A binder for this site has to cover exposed aromatic rings while also accommodating polar groups and flexible, positively charged arginines nearby. The site belongs to AlpA, a phage transcriptional regulator from Ktedonobacter, and the binder is an antibody Fv. Every structure and binding outcome here is computed, and nothing has been measured.

Target sequence: MSKLKRKVAVVESVFLTVKDVADLFQVDRSTVYNWMYYAGLPSMRVGRRSRRFERSQIEAWAKSREG

Starting design: VH: QVQLQQSGTELMRPGASVKISCKAFGYTFKTSLINWMKQRPGQGLDWIGYIHTYFGTTTNNRKFKGKATLTVDRSSSTAYMELSSLTSEDSAVYYCARGGYGTGYLAYWGQGTLVTVSA VL: DIVLTQSPTYLAVSLGQRATISCRASESVSYDGFSWLHWYQQKPGQPPKLLIYRASNLASGIPARFSGSGSRTDFTLTINPVETDDVATYYCQQILDHPRTFGSGTKLEIK

A model of the two together, with the target as the first chain:
């Protein structure tokens, strides 16, 4: 059980959804969209409107906001 | 208090270029999107694009591709928009704006820069 | 581009009455459980000021007599009751798709 969960977590941490980012930072999904649209949270498009997030870019973004 | 201060009125000749500044005060000029808007006299608003203040990457409205170039200078906390090959169609008030912390809207607007291009 | 059509273009309302402003999108601006449409107020010589974000949320510092409703393609800004300070032009904006687009505006006057 724990080995399978760890494998799945590693794979999922490469490309995150809006919900995954919200869970990661413990915020509402609307906050993640606010960050994306107005605070420069990096994202990539999948199709017209779906967004994915690369974990290292999110972490770099978070550090850049700390000052 | 957070403030965006834009450069003053520009009286320009056709064919010239102009660079408008947008300087941030009372706020860390860090990771955000500085948006630019155009408003012709008595008309609505056009979104020109935005620039990421940390990465320097831009997203532009196709309508303004080749017309407007967005840059930032993080050391002076200033965003710039350069308009090239000016015509009378470029006569407008130009605004810069950014989002507030944790909000999903443009909370802070510059006062506007009037650009007038002689006929 | 998503075109936002506002109606009416001009609106004259008696002091103390209700003003209703419509914004219709050429395609849905609702996605992932949110409507990505904002309302702005602009007075002459001033930049726009946000009133309503994501269709129905009142922005900080905005009086409760402003409200927004709608989803997908049909949206409404309501001012009730109208006061003299509300004389201005009102714009809707969508941010779901690039380019981000504004409505053509509705000018509110007191009759």
């Amino acid at each position: 059980m724990s080995k399978l969960k760890r494998k799945v977590a590693v794979v999922e941490s490469v490309f995150l959804t809006v919900k995954d980012v919200a869970d990661l930072f413990q915020v509402d999904r609307s906050t993640v969209y606010n960050w994306m649209y107005y605070a420069g949270l990096p994202s990539m498009r999948v199709g017209r409107r779906s967004r994915r997030f690369e974990r290292s870019q999110i972490e770099a973004w978070a550090k850049s906001r700390e000052g | 208090q957070v403030q965006l201060q834009q450069s003053g009125t520009e009286l320009m000749r056709p064919g010239a270029s102009v660079k408008i500044s947008c300087k941030a005060f009372g706020y860390t000029f860090k990771t955000s999107l500085i948006n630019w808007m155009k408003q012709r006299p008595g008309q609505g608003l056009d979104w020109i694009g935005y620039i990421h203040t940390y990465f320097g990457t831009t997203t532009n409205n196709r309508k303004f591709k080749g017309k407007a170039t967005l840059t930032v200078d993080r050391s002076s906390s200033t965003a710039y928009m350069e308009l090239s090959s000016l015509t009378s169609e470029d006569s407008a008030v130009y605004y810069c704006a950014r989002g507030g912390y944790g909000t999903g809207y443009l909370a802070y607007w510059g006062q506007g820069t009037l650009v007038t291009v002689s006929a | 581009d998503i075109v936002l059509t506002q109606s009416p273009t001009y609106l004259a309302v008696s002091l103390g009455q209700r003003a209703t402003i419509s914004c219709r999108a050429s395609e849905s601006v609702s996605y992932d459980g949110f409507s990505w449409l904002h309302w702005y107020q602009q007075k002459p010589g001033q930049p726009p000021k946000l009133l309503i974000y994501r269709a129905s949320n009142l922005a900080s510092g905005i009086p409760a007599r402003f409200s927004g409703s709608g989803s997908r393609t049909d949206f409404t800004l309501t001012i009730n009751p109208v006061e003299t300070d509300d004389v201005a032009t009102y714009y809707c904006q969508q941010i779901l798709d690039h380019p981000r687009t504004f409505g053509s505006g509705t000018k509110l006057e007191i009759k």

Residues are numbered sequentially along each chain, not by an antibody scheme, and binder residues are marked VH or VL. Each candidate makes a few swaps in the incumbent, the best design so far, and is compared with it.

Q: What do VL S28→T/W36→L do? VL S28 grazes target R49, and the framework residue VL W36 rests against target Y33 and Y37.

A: The candidate is predicted to bind far more weakly, so the incumbent stays. No reliable pose emerges. Leucine probably cannot replace a flat ring against the tyrosines, though neither swap is tested alone.

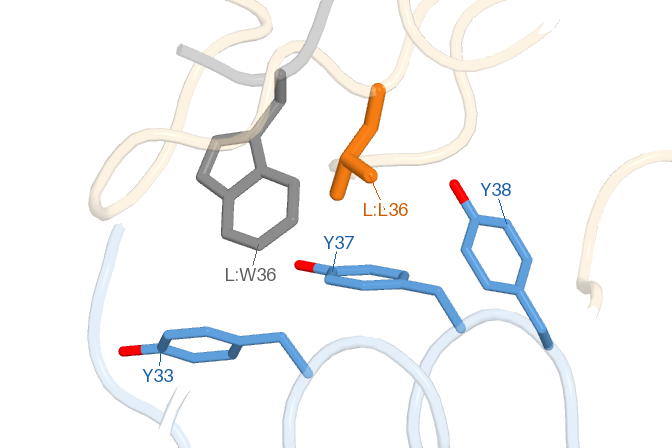
VL W36→L beside target Y33, Y37 and Y38, with the old side chain gray, the new one orange and target residues blue. Each close-up shows one of several predicted models, with close polar atoms joined by dashes; the text counts only contacts that most of the models share.

Q: How do VL D32→N/R54→K fare? VL D32, in CDR-L1, makes a salt bridge and a backbone hydrogen bond with target R29, and both touches and hydrogen-bonds target Y33. VL R54 hydrogen-bonds target N34.

A: Predicted binding is greatly reduced, and the swaps are dropped. The binder cannot be placed with confidence. Asparagine keeps aspartate's shape but not its charge, so a lost salt bridge is a plausible cause. The shorter lysine may contribute.

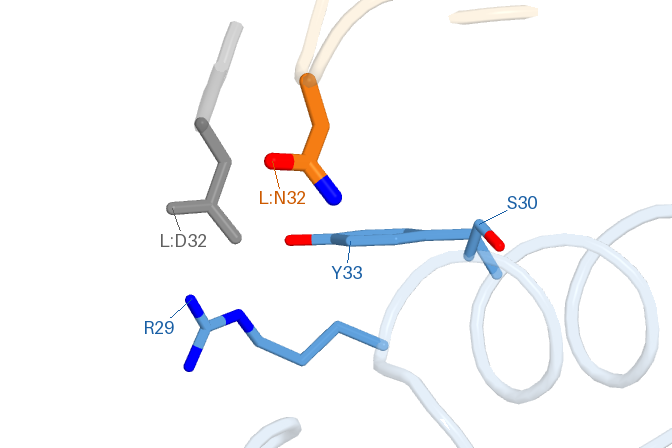
VL D32→N near target R29, S30 and Y33.

Q: What follows from VL Y31→W/F34→P/H38→P? VL Y31 lies against target R49 and hydrogen-bonds target S50. VL F34 covers target R29, S30 and Y33, and VL H38 hydrogen-bonds target Y38.

A: This candidate underperforms badly in silico and is discarded. Its pose is uncertain. The prolines remove contacting side chains and restrict the backbone, which may distort CDR-L1 and the strand after it.

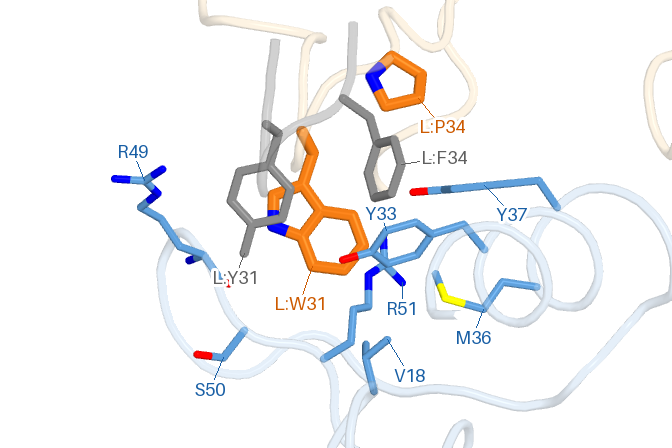
VL Y31→W/F34→P among target Y33, Y37, R49 and S50.

Q: What about VH Y101→E/G104→T, in CDR-H3? VH Y101 leans on target R65, while VH G104 only brushes target N34 and Y38.

A: Predicted binding is about unchanged, and the incumbent remains. VH E101 finds no lasting partner, despite the nearby arginine. VH T104 meets target Y33 and N34, while VL F34 loses touch with target R29. The gains and losses may cancel.

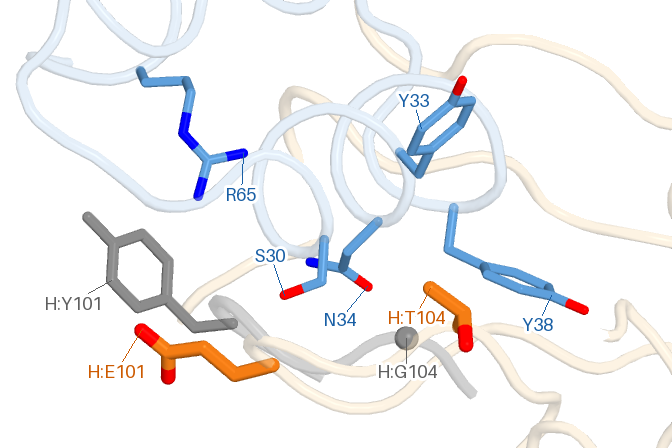
VH Y101→E/G104→T with target Y33, N34, Y38 and R65.

Q: What is the effect of VL R54→Y/R100→L? VL R54 hydrogen-bonds target N34, and VL R100, in CDR-L3, hydrogen-bonds the backbone of target Y37.

A: The pair is predicted to destabilize the complex and is not kept. There is no dependable pose to inspect. A leucine side chain cannot donate a hydrogen bond to the target backbone, which could explain part of the loss.

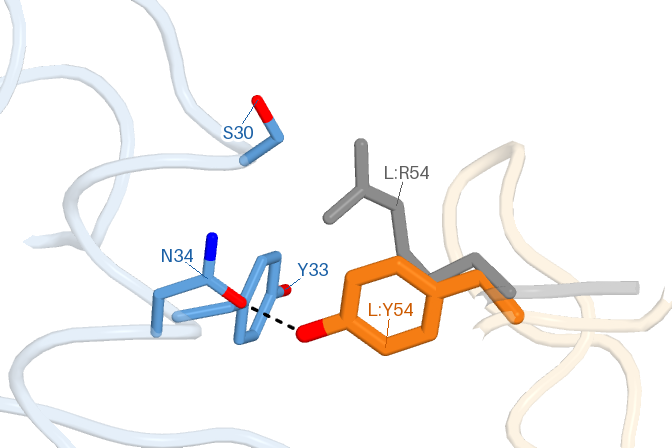
VL R54→Y near target S30, Y33 and N34.

Q: How does VH L106→V/VL D32→I compare? VH L106 sits against target Y38, and VL D32 holds target R29 and Y33.

A: Much weaker binding is predicted, so the incumbent stands. No trustworthy pose is found. Isoleucine offers neither charge nor side-chain hydrogen bonds, and valine has less reach than leucine. Both candidates that remove VL D32 fare very poorly, suggesting that it matters, although each carries another swap.

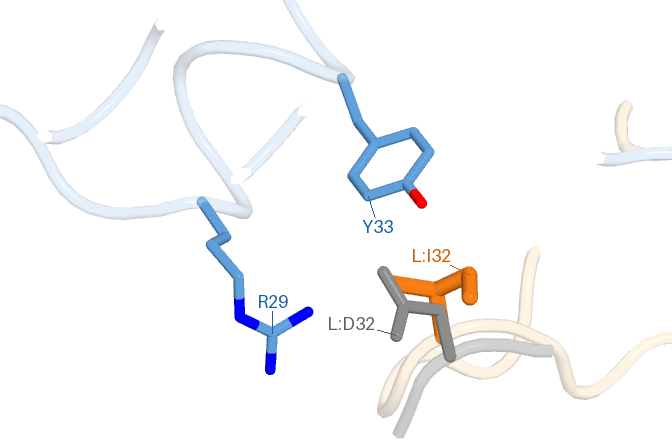
VL D32→I, laid onto the earlier design's pose, beside target R29 and Y33.

Q: What comes of VH L33→Y/Y54→W/Y105→F? VH L33 nestles against target Y38 and G40 and shares a backbone hydrogen bond with the former. VH Y54 touches target S64, and VH Y105 skims target Y38.

A: The candidate underperforms in silico and is set aside. VH W54 still meets target S64, and VH F105 settles against target Y38. VH Y33 keeps only target G40, so the larger ring may fit poorly where leucine allowed the backbones to meet.

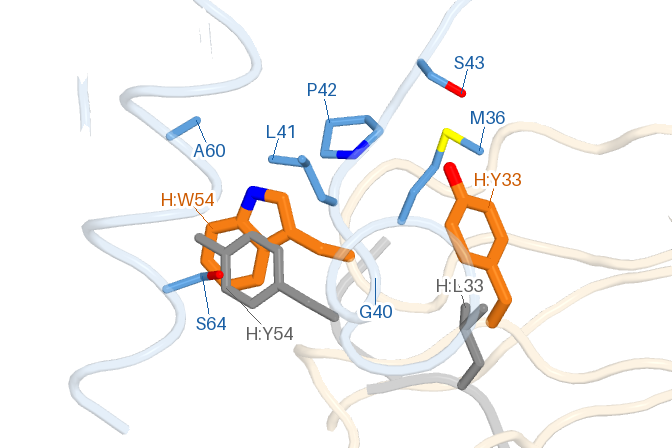
VH L33→Y/Y54→W with target G40, P42 and S64.

Q: What do VH Y101→F/VL W36→F change? VH Y101 contacts target R65, and VL W36 contacts target Y33 and Y37.

A: The candidate is predicted to bind more tightly and becomes the incumbent. VH F101 keeps target R65 and adds target A39, while VL F36 retains both tyrosines. Plain phenyl rings seem to suit these largely nonpolar contacts, but the credit cannot be divided between the swaps.

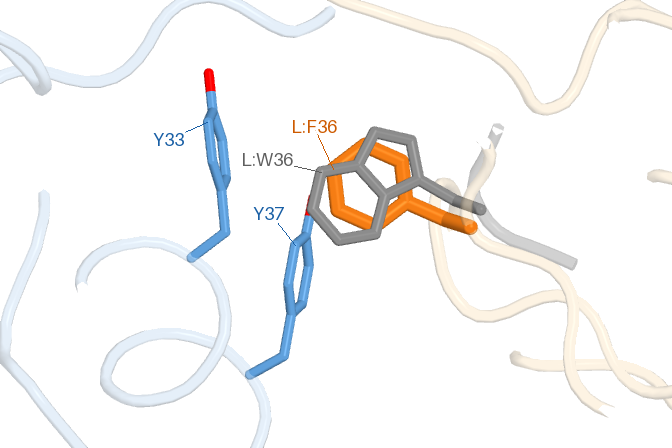
VL W36→F beside target Y33 and Y37.

Q: How do VH L33→N/G104→V perform? VH L33 lies against target Y38 and G40, and VH G104 grazes target N34 and Y38.

A: Predicted binding is reduced, and neither swap is retained. VH N33 makes a backbone hydrogen bond with target Y38 but loses leucine's packing. VH V104 touches target N34, and its backbone and that of VH T103 hydrogen-bond it. These bonds may not repay the lost nonpolar contact.

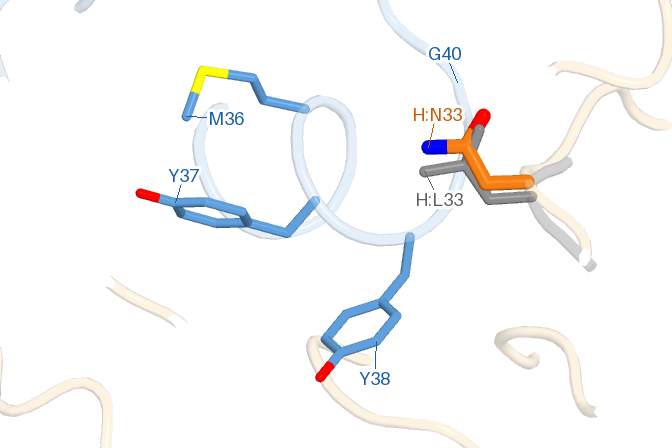
VH L33→N near target M36, Y37, Y38 and G40.

Q: What happens with VH T31→N/Y105→G/VL L96→I? VH T31, in CDR-H1, touches target W61 and hydrogen-bonds target S64. VH Y105 skims target Y38, and VL L96 rests on target R49.

A: The candidate roughly ties in silico, leaving the incumbent in place. VH N31 hydrogen-bonds target S64 and R65, and VL I96 keeps target R49. The backbones of VH G105 and T103 bond to target Y38 and N34, respectively. VH H52 shifts its bond from target G40 to A39, and VL R54 releases target N34. The contacts appear to be rearranged without net benefit.

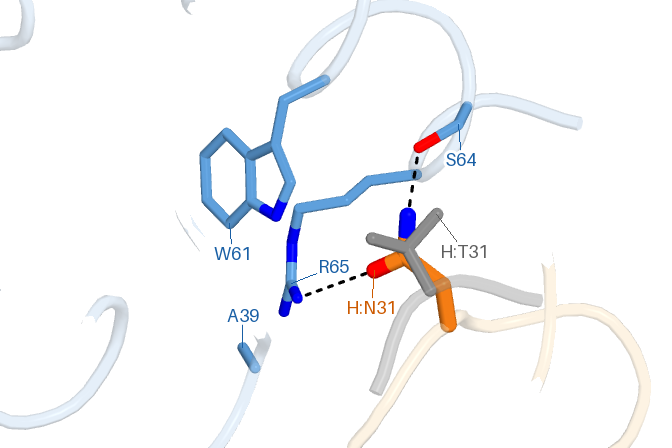
VH T31→N with target A39, W61, S64 and R65.

Q: And VH T31→N/VL L96→I on their own? As before, VH T31 contacts target W61 and S64, and VL L96 contacts target R49.

A: Predicted binding is essentially unchanged, so the swaps are not adopted. VH N31 hydrogen-bonds target W61 and S64 and reaches target R65, VL I96 still meets target R49, and the VH G104 backbone bonds to target N34. The added hydrogen bonds may merely replace bonds to water.

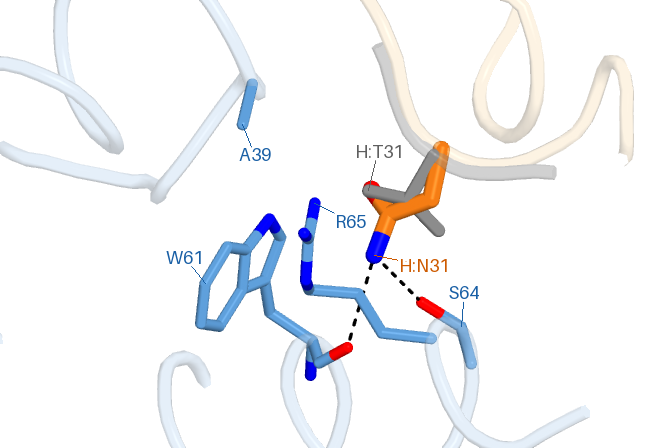
VH T31→N beside target W61, S64 and R65.

Q: What results from VH H52→Y/VL D97→P? VH H52, in CDR-H2, touches target G40 and hydrogen-bonds its backbone. VL D97 forms salt bridges with target R48 and R49.

A: These swaps are predicted to destabilize the complex severely and are rejected. The pose is unresolved. Proline removes a charge facing the arginines, and tyrosine may crowd the target backbone. Either could be responsible.

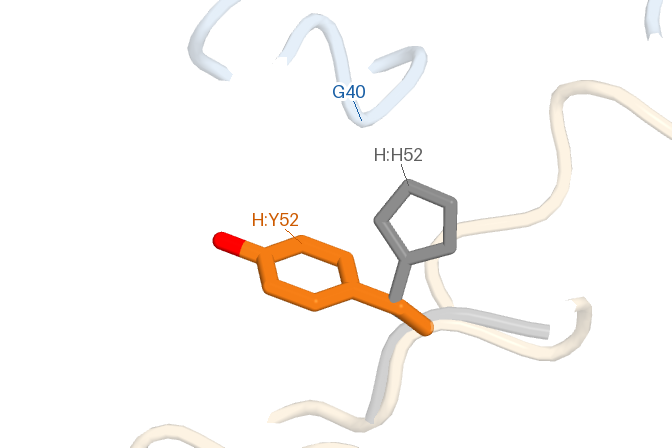
VH H52→Y, laid onto the earlier design's pose, beside target G40.

Q: Where do VH T31→N/G104→N/Y105→G lead? VH T31 contacts target W61 and S64. VH G104 and Y105 both brush target Y38, and the glycine also skims target N34.

A: This candidate outperforms the incumbent in silico and replaces it. VH N31 hydrogen-bonds target S64 and the backbone of target W61, and lies against target W61 and R65. The VH T103 backbone gains a bond to target N34 as VL R54 loses one. VH N104 and G105 hardly touch the target, so a change in loop shape is a possible explanation. VH T31→N/Y105→G gave no gain alongside VL L96→I, which hints at a role for VH N104 without isolating it.

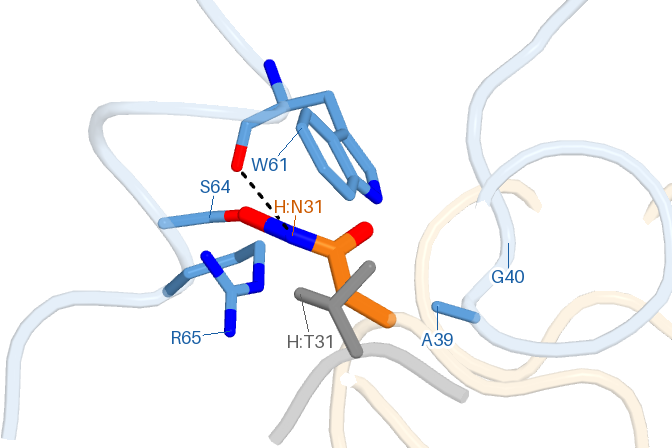
VH T31→N among target A39, G40, W61, S64 and R65.

Q: What do VH Y54→N/G100→P/F101→H bring? VH Y54 touches target S64, and VH G100 grazes target N34, Y38 and A39. VH F101 now sits against target W35, W61 and R65.

A: Predicted binding falls sharply, and the incumbent holds. VH N54 hydrogen-bonds target S64, but VH P100 and H101 make no persistent contact, and VH F55 leaves target P42. Losing the phenyl ring beside the tryptophans is probably costly, and proline may also bend CDR-H3 away.

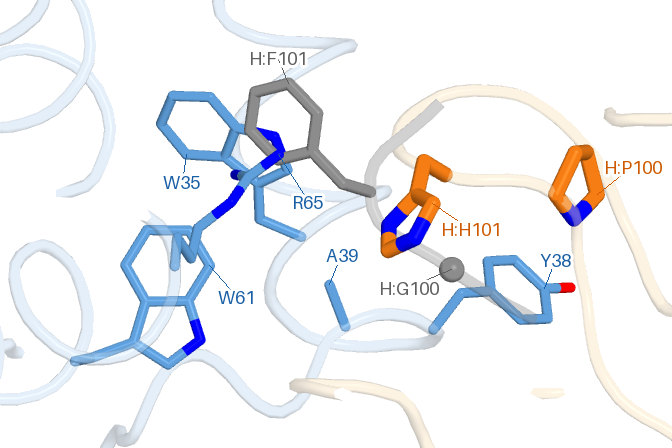
VH G100→P/F101→H near target W35, Y38, W61 and R65.

Q: How do VH H52→N/G102→D turn out? VH H52 touches and hydrogen-bonds target G40, whereas VH G102 has no stable partner in the incumbent.

A: Predicted binding is improved, and both swaps pass into a new incumbent. VH N52 only grazes target G40, VH D102 makes no lasting contact, and VH F55 loses target P42. The contacts do not explain the gain. An added negative charge might help near an arginine-rich surface, but that is conjecture.

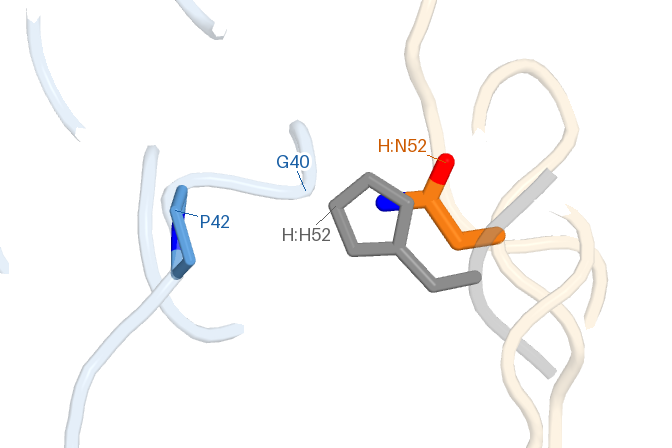
VH H52→N beside target G40 and P42.

Q: What about VH N104→Y/VL S30→G? VH N104 lightly touches target N34, as VL S30 does target R49.

A: The candidate is predicted to bind about as tightly as the incumbent, which stays. VH Y104 rests against target N34, and VL G30 remains at the fringe of target R49. Extra packing at VH 104 again seems to add little.

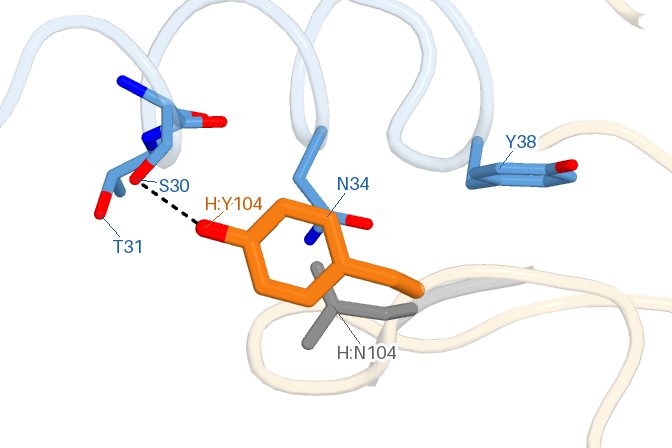
VH N104→Y with target S30, T31, N34 and Y38.

The best design overall carries VH T31→N/H52→N/Y101→F/G102→D/G104→N/Y105→G and VL W36→F. It is predicted to bind far more tightly than the starting design, with moderate confidence in the modelled interface.

Final design: VH: QVQLQQSGTELMRPGASVKISCKAFGYTFKNSLINWMKQRPGQGLDWIGYINTYFGTTTNNRKFKGKATLTVDRSSSTAYMELSSLTSEDSAVYYCARGGFDTNGLAYWGQGTLVTVSA VL: DIVLTQSPTYLAVSLGQRATISCRASESVSYDGFSFLHWYQQKPGQPPKLLIYRASNLASGIPARFSGSGSRTDFTLTINPVETDDVATYYCQQILDHPRTFGSGTKLEIK

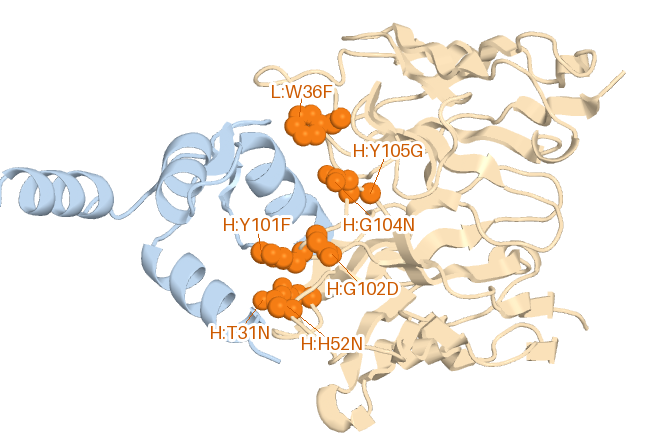
The whole final complex, with the target pale blue, the binder pale orange and side chains that differ from the start as orange spheres.

The predictions favor acidic side chains opposite the target's arginines: VL D32 for target R29, and VL E27 and D97 for target R48 and R49. Over target Y33, Y37 and Y38 they favor rings at VL 34 and 36 and aliphatic side chains at VH 33, VH 106 and VL 95, edged by hydrogen bonds from VL H38 and R100. Around target W35, W61, S64 and R65, the preferred design has phenylalanine at VH 101, asparagine at VH 31 and tyrosine at VH 54. VH N52, D102, N104 and G105 belong to favorable combinations despite making little direct contact.

Because the swaps come in groups, each preference is an inference. Within that limit, the predictions argue against removing the VL aspartates, putting proline in or beside the contact loops, giving up the ring at VL 36, or replacing VH L33 with a bulky or polar residue. They favor keeping the charge pairs and nonpolar packing intact over simply adding hydrogen bonds.